The target is a peptidase C39-like domain-containing protein from Streptomyces: MIRGMVYAPFAEYARAEHGVDAEVHRDLTVGEIVELLDGGRQVIASVHYEIRRPHRPAPGRGGHLVLLTRRTAEGLLHFHNPSGIDADTRTAELPTDRFEPFFAGRGVSLP

The starting design is a 70-residue minibinder: VPLADLSPRERRRYRRRIRLMVRFLAAARREFGGSVDEDASYAELTPEQRARHERFYRTHADELLRELAA

Predicted starting complex, target first:
């Protein structure tokens, strides 16, 4: 049963209707996220909602979308964690080893 | 390109792109009840599901996608 937004239809719409090179990733490592960010792409990533408490054990992977935008000078992943209430977003910066336990290994990269 | 190397105009455009992306993700959460990782391809959607996704994208993604395309 499909209950949520599906990455492939979004990427296909983006390409067909706007010429935007959105790329779906179904087996994505945090190292590959680093390569994408360092190459100038941004990444919509599937993470567990509890990534907001990154020092606690991850209850699982996926179920929530965040926007990865860049790496800091210290090598941290900088990302936006959108609210379901409005457009306000809390930002966070995490090392890859803190991000990885919450990450489903799936996402969409954007130019 | 590091954020510090962007001109003021480039930084404004970068921030606008981020704002539009975040709004899109917030809207997707409202429409679909949260983010769900599904491996379904476009071909596996029913016509009703396809129409729902297309209406959603036209409503919430076109501004973002035009910005990304520019």
């Amino acid at each position: 049963m499909i209950r949520g937004m599906v990455y492939a239809p979004f990427a296909e719409y983006a390409r067909a209707e706007h010429g935007v090179d959105a790329e779906v990733h179904r087996d994505l490592t945090v190292g590959e996220i680093v390569e994408l960010l360092d190459g100038g792409r941004q990444v919509i990533a599937s993470v567990h909602y509890e990534i907001r408490r990154p020092h606690r054990p991850a209850p699982g992977r996926g179920g929530h979308l965040v926007l990865l935008t860049r790496r800091t000078a210290e090598g941290l992943l900088h990302f936006h964690n959108p609210s379901g209430i409005d457009a306000d977003t809390r930002t966070a910066e995490l090392p890859t080893d803190r991000f990885e336990p919450f990450f489903a290994g799936r996402g969409v990269s954007l130019p | 390109v590091p954020l510090a190397d962007l001109s003021p105009r480039e930084r404004r455009r970068y921030r606008r792109r981020i704002r539009l992306m975040v709004r899109f993700l917030a809207a997707a959460r409202r429409e679909f009840g949260g983010s769900v990782d599904e491996d379904a391809s476009y071909a596996e959607l029913t016509p009703e599901q396809r129409a729902r996704h297309e209406r959603f994208y036209r409503t919430h993604a076109d501004e973002l996608l035009r910005e990304l395309a520019a």

The binder's first helix lies across the target's strand residues Ile44, Leu65 and Leu67, and its second meets the target's helical Phe10, Tyr13 and His18. The loop between them passes the target's N-terminal stretch. All structures and binding effects here are computed, not measured. Each mutant is built on the current lead, initially the starting design, and compared with it.

R29K, E44K, L65I and L68M together are predicted to bind more weakly. Lys29 keeps the hydrogen bond to target His64 and Met68 keeps leucine's partners, but Ile65 no longer reaches target Phe10. Side-chain shape may matter there, though simultaneous mutations cannot be separated.

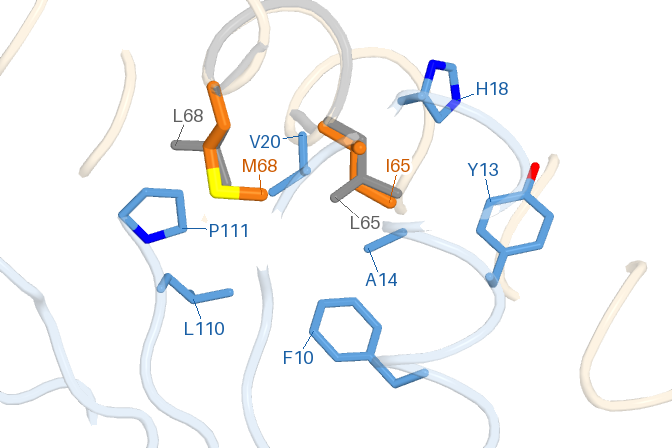
L65I and L68M near target Phe10, Tyr13, Val20 and Leu110, with old side chains gray, new ones orange and target residues blue. These views use one predicted model apiece and draw its polar contacts as dashes; some don't hold up in repeat predictions, and the text doesn't count them.

The mutant M21Q, F32Q, E38L, R66Q scores far below the current lead. It cannot be placed reliably on the target. Met21 had covered target Leu67 and Leu110, and Phe32 target Gly4 and Met5, so polar glutamines probably suit these nonpolar surfaces poorly.

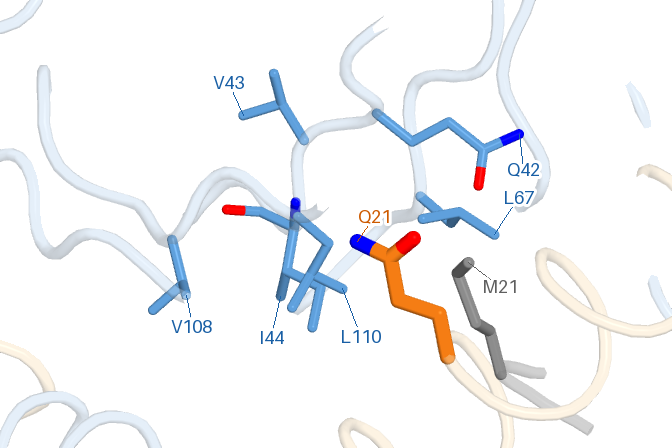
M21Q laid onto the earlier pose, near target Ile44, Leu67 and Leu110.

Y14R, V22L, S35D and V36P leave predicted binding about unchanged, and the starting design stays. Asp35 and Pro36 gain packing against target Gly63 and Leu65, respectively. Perhaps offsetting this, Arg14 puts positive charge beside target Arg70, and binder Arg17 loses its hydrogen bond to target Pro111.

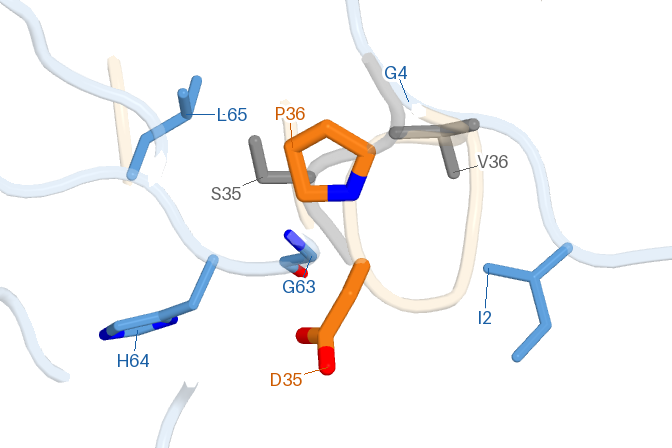
S35D and V36P beside target Gly63, His64 and Leu65.

With R29L, S35T, Y42F and Y57F, the binder is predicted to bind more tightly, and this becomes the current lead. Leu29 trades a hydrogen bond for packing on target His64, Leu65 and Pro82. Thr35 uses its backbone to hydrogen-bond target Gly63 and Arg106, while Phe42 moves from target Pro9 and Glu12 to Tyr7, Val24, Arg26 and Arg106. Phe57 gives up a hydrogen bond to target Phe10 but adds target Met5. Broader packing and a better-seated loop could both contribute.

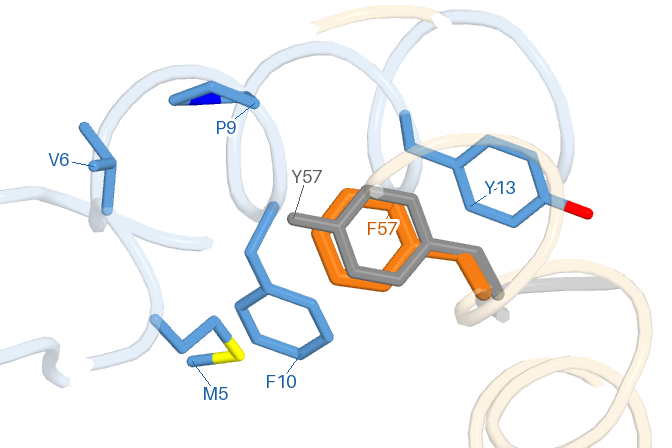
Y57F among target Met5, Pro9, Phe10 and Tyr13.

L25R, D37Y, A40F and Q49K are computed to be strongly unfavorable. Leu25 had nestled against target Ile44, Leu65 and Leu67. Arginine abandons these to hydrogen-bond target His64, and the binder shifts. The hydrophobic patch presumably rejects a charge, and new contacts from binder Tyr37 do not rescue the mutant.

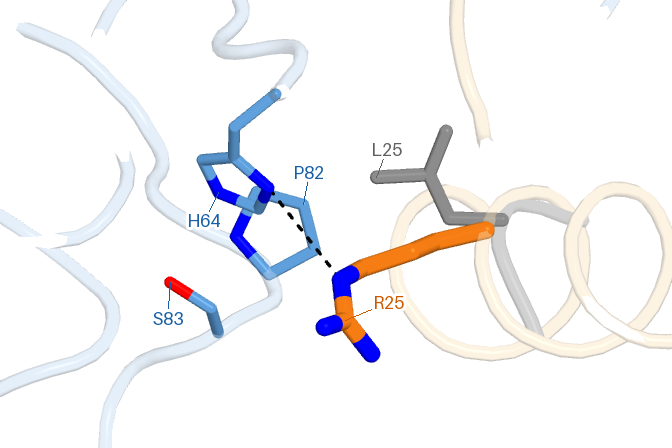
L25R near target His64 and Pro82, with the old binder laid onto the new pose.

Combining T35L, F57W, R58H and L65T is expected to give a much weaker binder. Leu35 finds target Tyr7 and Leu65 but drops the backbone hydrogen bonds of Thr35, and His58 loses arginine's salt bridge to target Glu17. The smaller Thr65 withdraws from target Phe10, Tyr13 and Val20, probably leaving that surface underfilled.

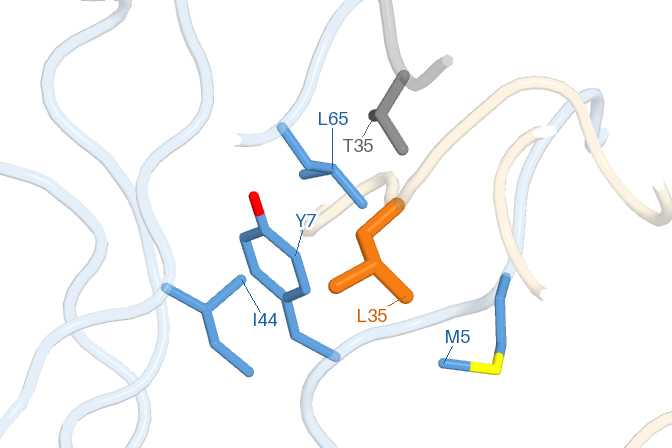
T35L near target Tyr7 and Leu65, with the old binder overlaid on the new pose.

F24Q, L25V, G33A and L65I score far below the current lead. No dependable pose emerges, so the new contacts are unknown. Removing the Phe24 ring from target Met5 and Phe10 while reshaping a well-packed leucine on each helix may be too much at once.

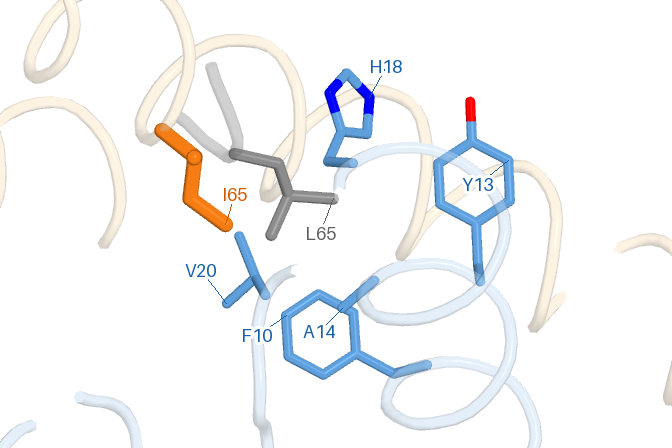
L65I laid onto the earlier pose, near target Phe10, Tyr13 and His18.

A mutant carrying F24I, L25E, F42L and L68Q is predicted to bind much more weakly. Glu25, like arginine before it, leaves the hydrophobic strands for target His64, suggesting that neither charge belongs here. Ile24 makes no lasting contact, Gln68 lets go of target Leu110, and the pose moves.

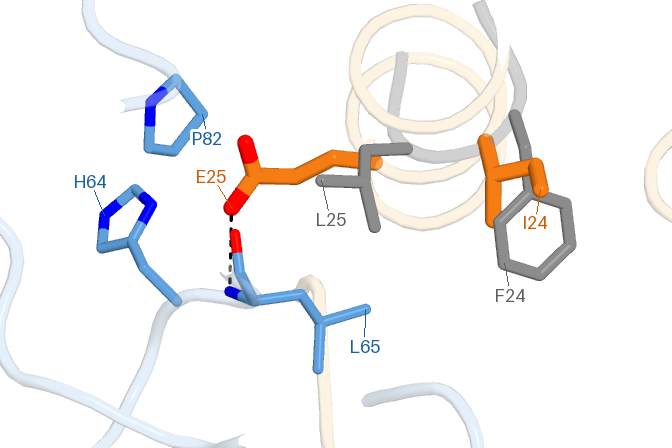
L25E and F24I with target His64, Leu65 and Pro82, the old binder laid onto the new pose.

I18M, A26H, F42I and R58Y are computed to be unfavorable. Met18 keeps isoleucine's partners, but Ile42 relocates to target Ala8, Pro9 and Glu12, and Tyr58 cannot retain the salt bridge to target Glu17. Binder Thr35 also loses its backbone bond to target Gly63, so a less secure loop may share the cost.

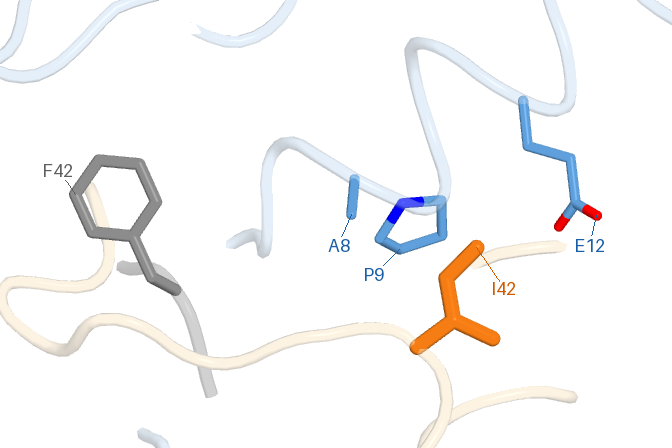
F42I near target Ala8, Pro9 and Glu12, with the old binder overlaid on the new pose.

With I18T, T35D, E38S and E44G, the design is predicted to bind far more tightly, and all four pass into the current lead. Asp35 keeps the backbone bond to target Gly63 and adds hydrogen bonds to target Tyr7 and Ser46 and a salt bridge to target Arg106, natural partners for a carboxylate. Ser38 removes a negative charge near target Asp27, and its backbone bonds to target Arg26. Binder Gly34 and Val36 now pair with the backbone of target Met5. Thr18 loses some packing and Gly44 stays out of contact, so the newly anchored loop is the likeliest explanation. Aspartate at 35 brought no net gain in the earlier mutant with Pro36, suggesting that its neighbors matter.

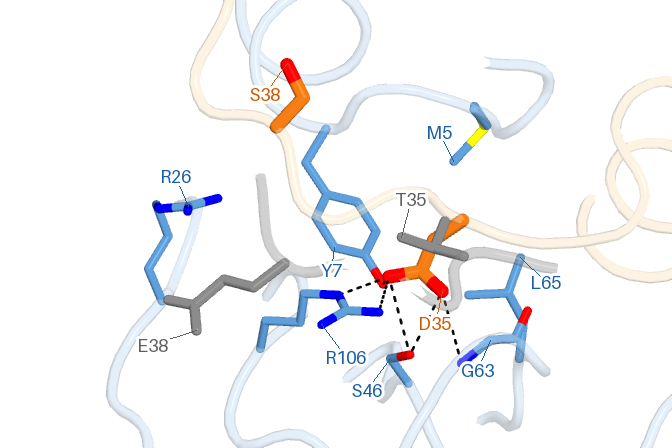
T35D and E38S among target Tyr7, Arg26, Ser46, Gly63 and Arg106.

L25V, R52S, R66K and A69Q score about level with the current lead and are not kept. Val25 holds target Ile44, Leu65 and Pro82 but loses Val66 and Leu67, while Gln69 adds hydrogen bonds to target His18. A somewhat smaller hydrophobe thus seems tolerable at 25, at least in this company.

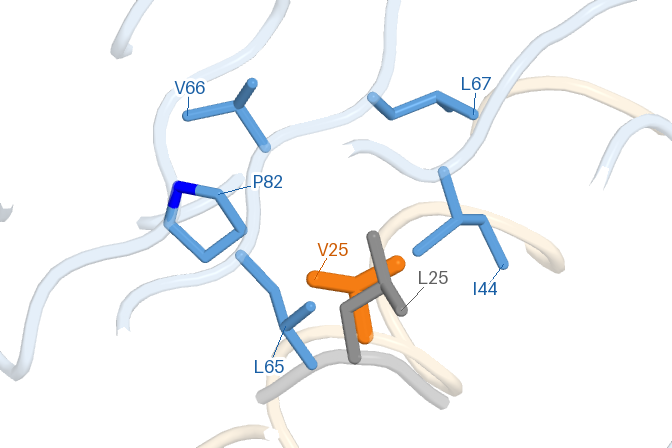
L25V with target Ile44, Leu65, Val66, Leu67 and Pro82.

The mutant A28V, S38R, D39F, R52H is expected to be a far weaker binder. Its placement is too uncertain to read contacts from. Ser38 and Asp39 both lay against target Arg26, so adding a positive charge and removing a negative one plausibly unsettles the loop.

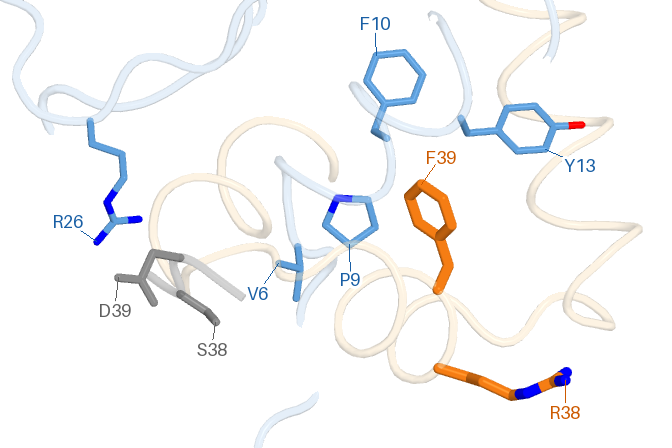
S38R and D39F laid onto the earlier pose, with target Val6, Pro9 and Arg26.

L3V, F42Y, F56Q and A69G are computed to be highly unfavorable. Phe42 had settled on target Pro9, Glu12 and Tyr13, whereas Tyr42 sits on target Val6 and Pro9, and binder Asp37 and Ser38 lose their bonds to target Arg26. Val3 also retreats from target Arg70. The loop rearrangement may be responsible, but it cannot be pinned on the added hydroxyl alone.

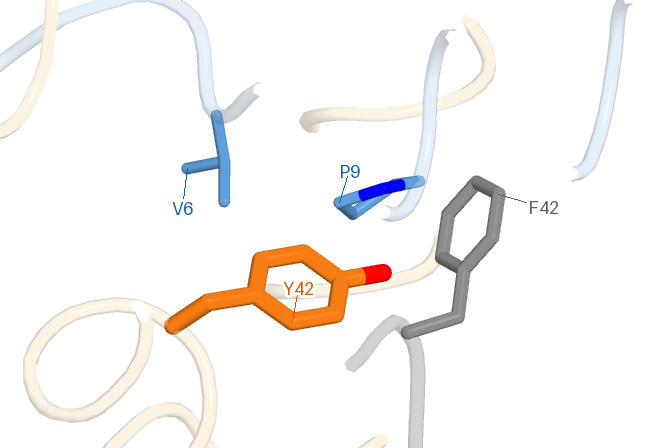
F42Y near target Val6 and Pro9, with the old binder laid onto the new pose.

Making D35S, D39S, L65N and L68E gives a design predicted to bind much more weakly. Ser35 loses aspartate's whole polar network and only grazes target Gly63. Asn65 and Glu68 surrender the leucines' packing around target Phe10, Val20 and Leu110. Both a polar anchor and a hydrophobic one appear to go at once.

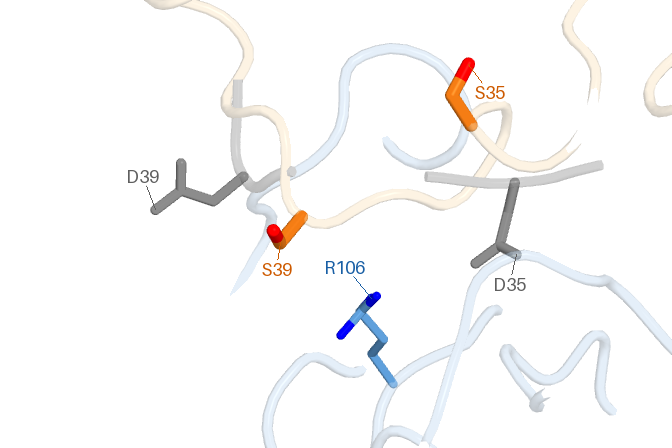
D35S and D39S with target Arg106, the old binder overlaid on the new pose.

L25A, A28W, D37E and F57Y score below the current lead. Ala25 reaches only target Pro82, although Trp28 spreads over target Ile44 and Leu65, perhaps partly filling the gap. Glu37 keeps the salt bridge to target Arg106 but not to Arg26. Tyr57 restores the hydrogen bond to the backbone of target Phe10, apparently without making up the difference.

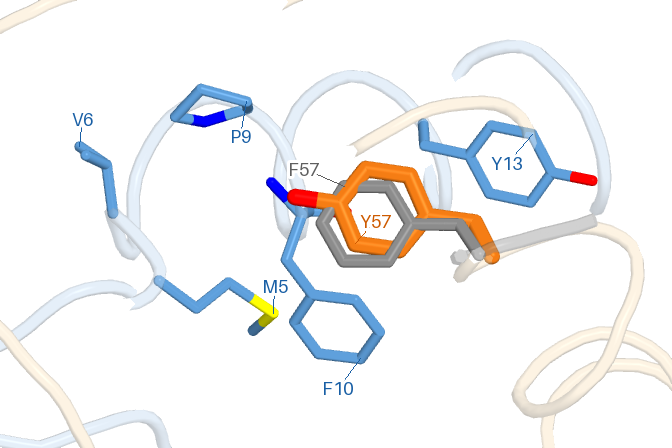
F57Y beside target Met5, Pro9, Phe10 and Tyr13.

R17H, M21I, L29Y and F57H are expected to make a much weaker binder. His17 loses the bond to the backbone of target Pro111, Tyr29 fails to reproduce leucine's packing on target His64 and Pro82, and the more polar His57 releases target Met5. Ile21 retains methionine's partners, making it the least obvious cause.

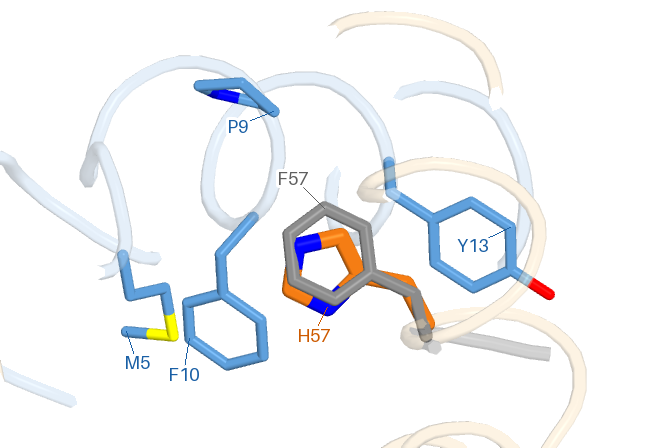
F57H with target Met5, Pro9, Phe10 and Tyr13.

The set L3Q, V22P, F24K, F32I is computed to be very unfavorable. Ile32 still meets target Gly4 and Met5, but the other three positions disengage and the binder moves. Proline probably distorts the first helix where valine touched target His80 and Pro82, and lysine is a poor substitute for a ring against target Phe10.

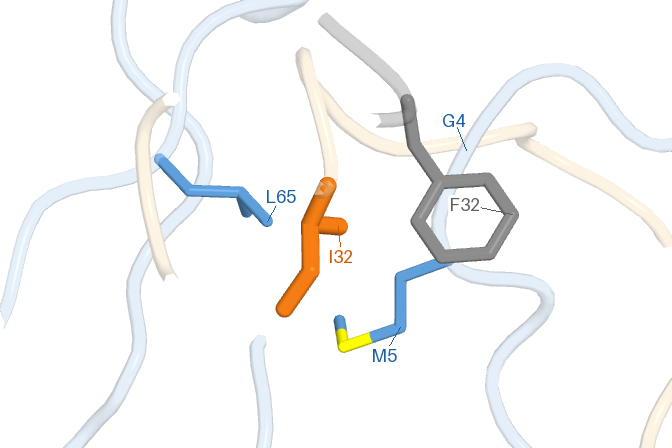
F32I near target Gly4 and Met5, with the old binder laid onto the new pose.

With A26H, F32E, V36Q and H53K, the binder scores far below the current lead. Glu32 leaves target Gly4 and Met5, Gln36 turns to target Arg3, and Lys53 lacks histidine's hydrogen bond to target Val6. Binder residues 34 to 36 lose their backbone pairing with the target, which suggests that the flanking nonpolar side chains help hold the loop in register.

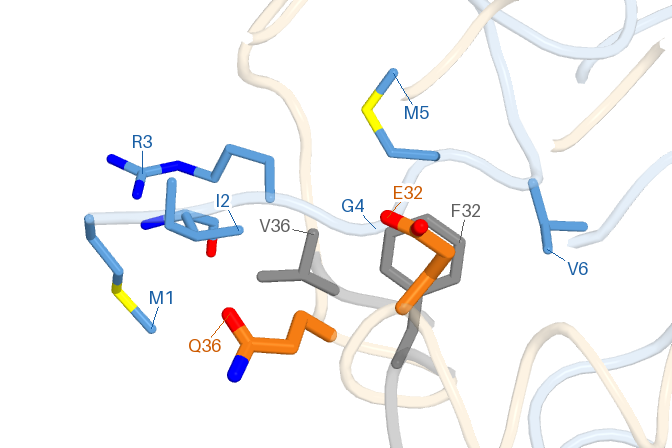
V36Q and F32E along target Met1 to Val6.

T18M, L29Y, D35N and S41L yield a mutant predicted to bind far more weakly. Asn35 is nearly aspartate's shape, yet loses the bonds to target Tyr7, Ser46 and Arg106, which points to a role for the charge. Tyr29 again fails to pack, however, so the loss may be shared.

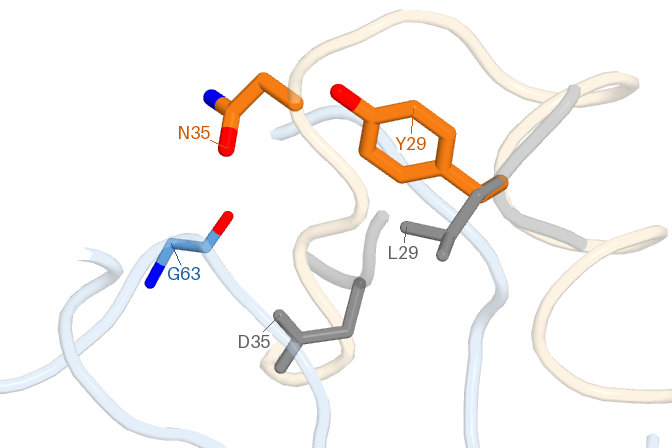
D35N and L29Y with target Gly63, the old binder overlaid on the new pose.

The best design overall carries I18T, R29L, S35D, E38S, Y42F, E44G and Y57F. Its interface is modelled with confidence, and it is predicted to bind far more tightly than the start.

Its sequence is: VPLADLSPRERRRYRRRTRLMVRFLAAALREFGGDVDSDASFAGLTPEQRARHERFFRTHADELLRELAA

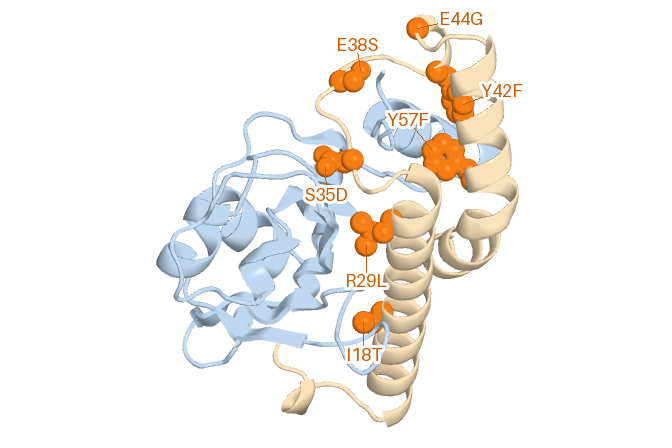
The final complex, with the target pale blue, the binder pale orange and side chains that differ from the start as orange spheres.

Against this target, the predictions favor two hydrophobic helical faces joined by a closely fitted polar loop. On the first helix, binder Met21, Leu25 and Leu29 cover the patch around target Ile44, Leu67 and Pro82, while the Phe24 and Phe32 rings meet target Phe10 and Met5, respectively. On the second, binder Phe57, Leu65 and Leu68 supply nonpolar bulk around target Phe10, Tyr13 and Val20, and binder Asp62 hydrogen-bonds target Tyr13 and His18.

In the loop, they favor aspartate at 35 for target Tyr7, Ser46 and Arg106, with neighbors whose backbones can pair with target Met5. An aspartate at 37 for the target's arginines, a small neutral residue at 38 and phenylalanine at 42 complete that arrangement. They argue against charges at binder positions 24, 25, 32 and 38, polar replacements at 65 and 68, tyrosine at 29 and proline within the first helix. Because every mutation came with others, each of these preferences remains an inference.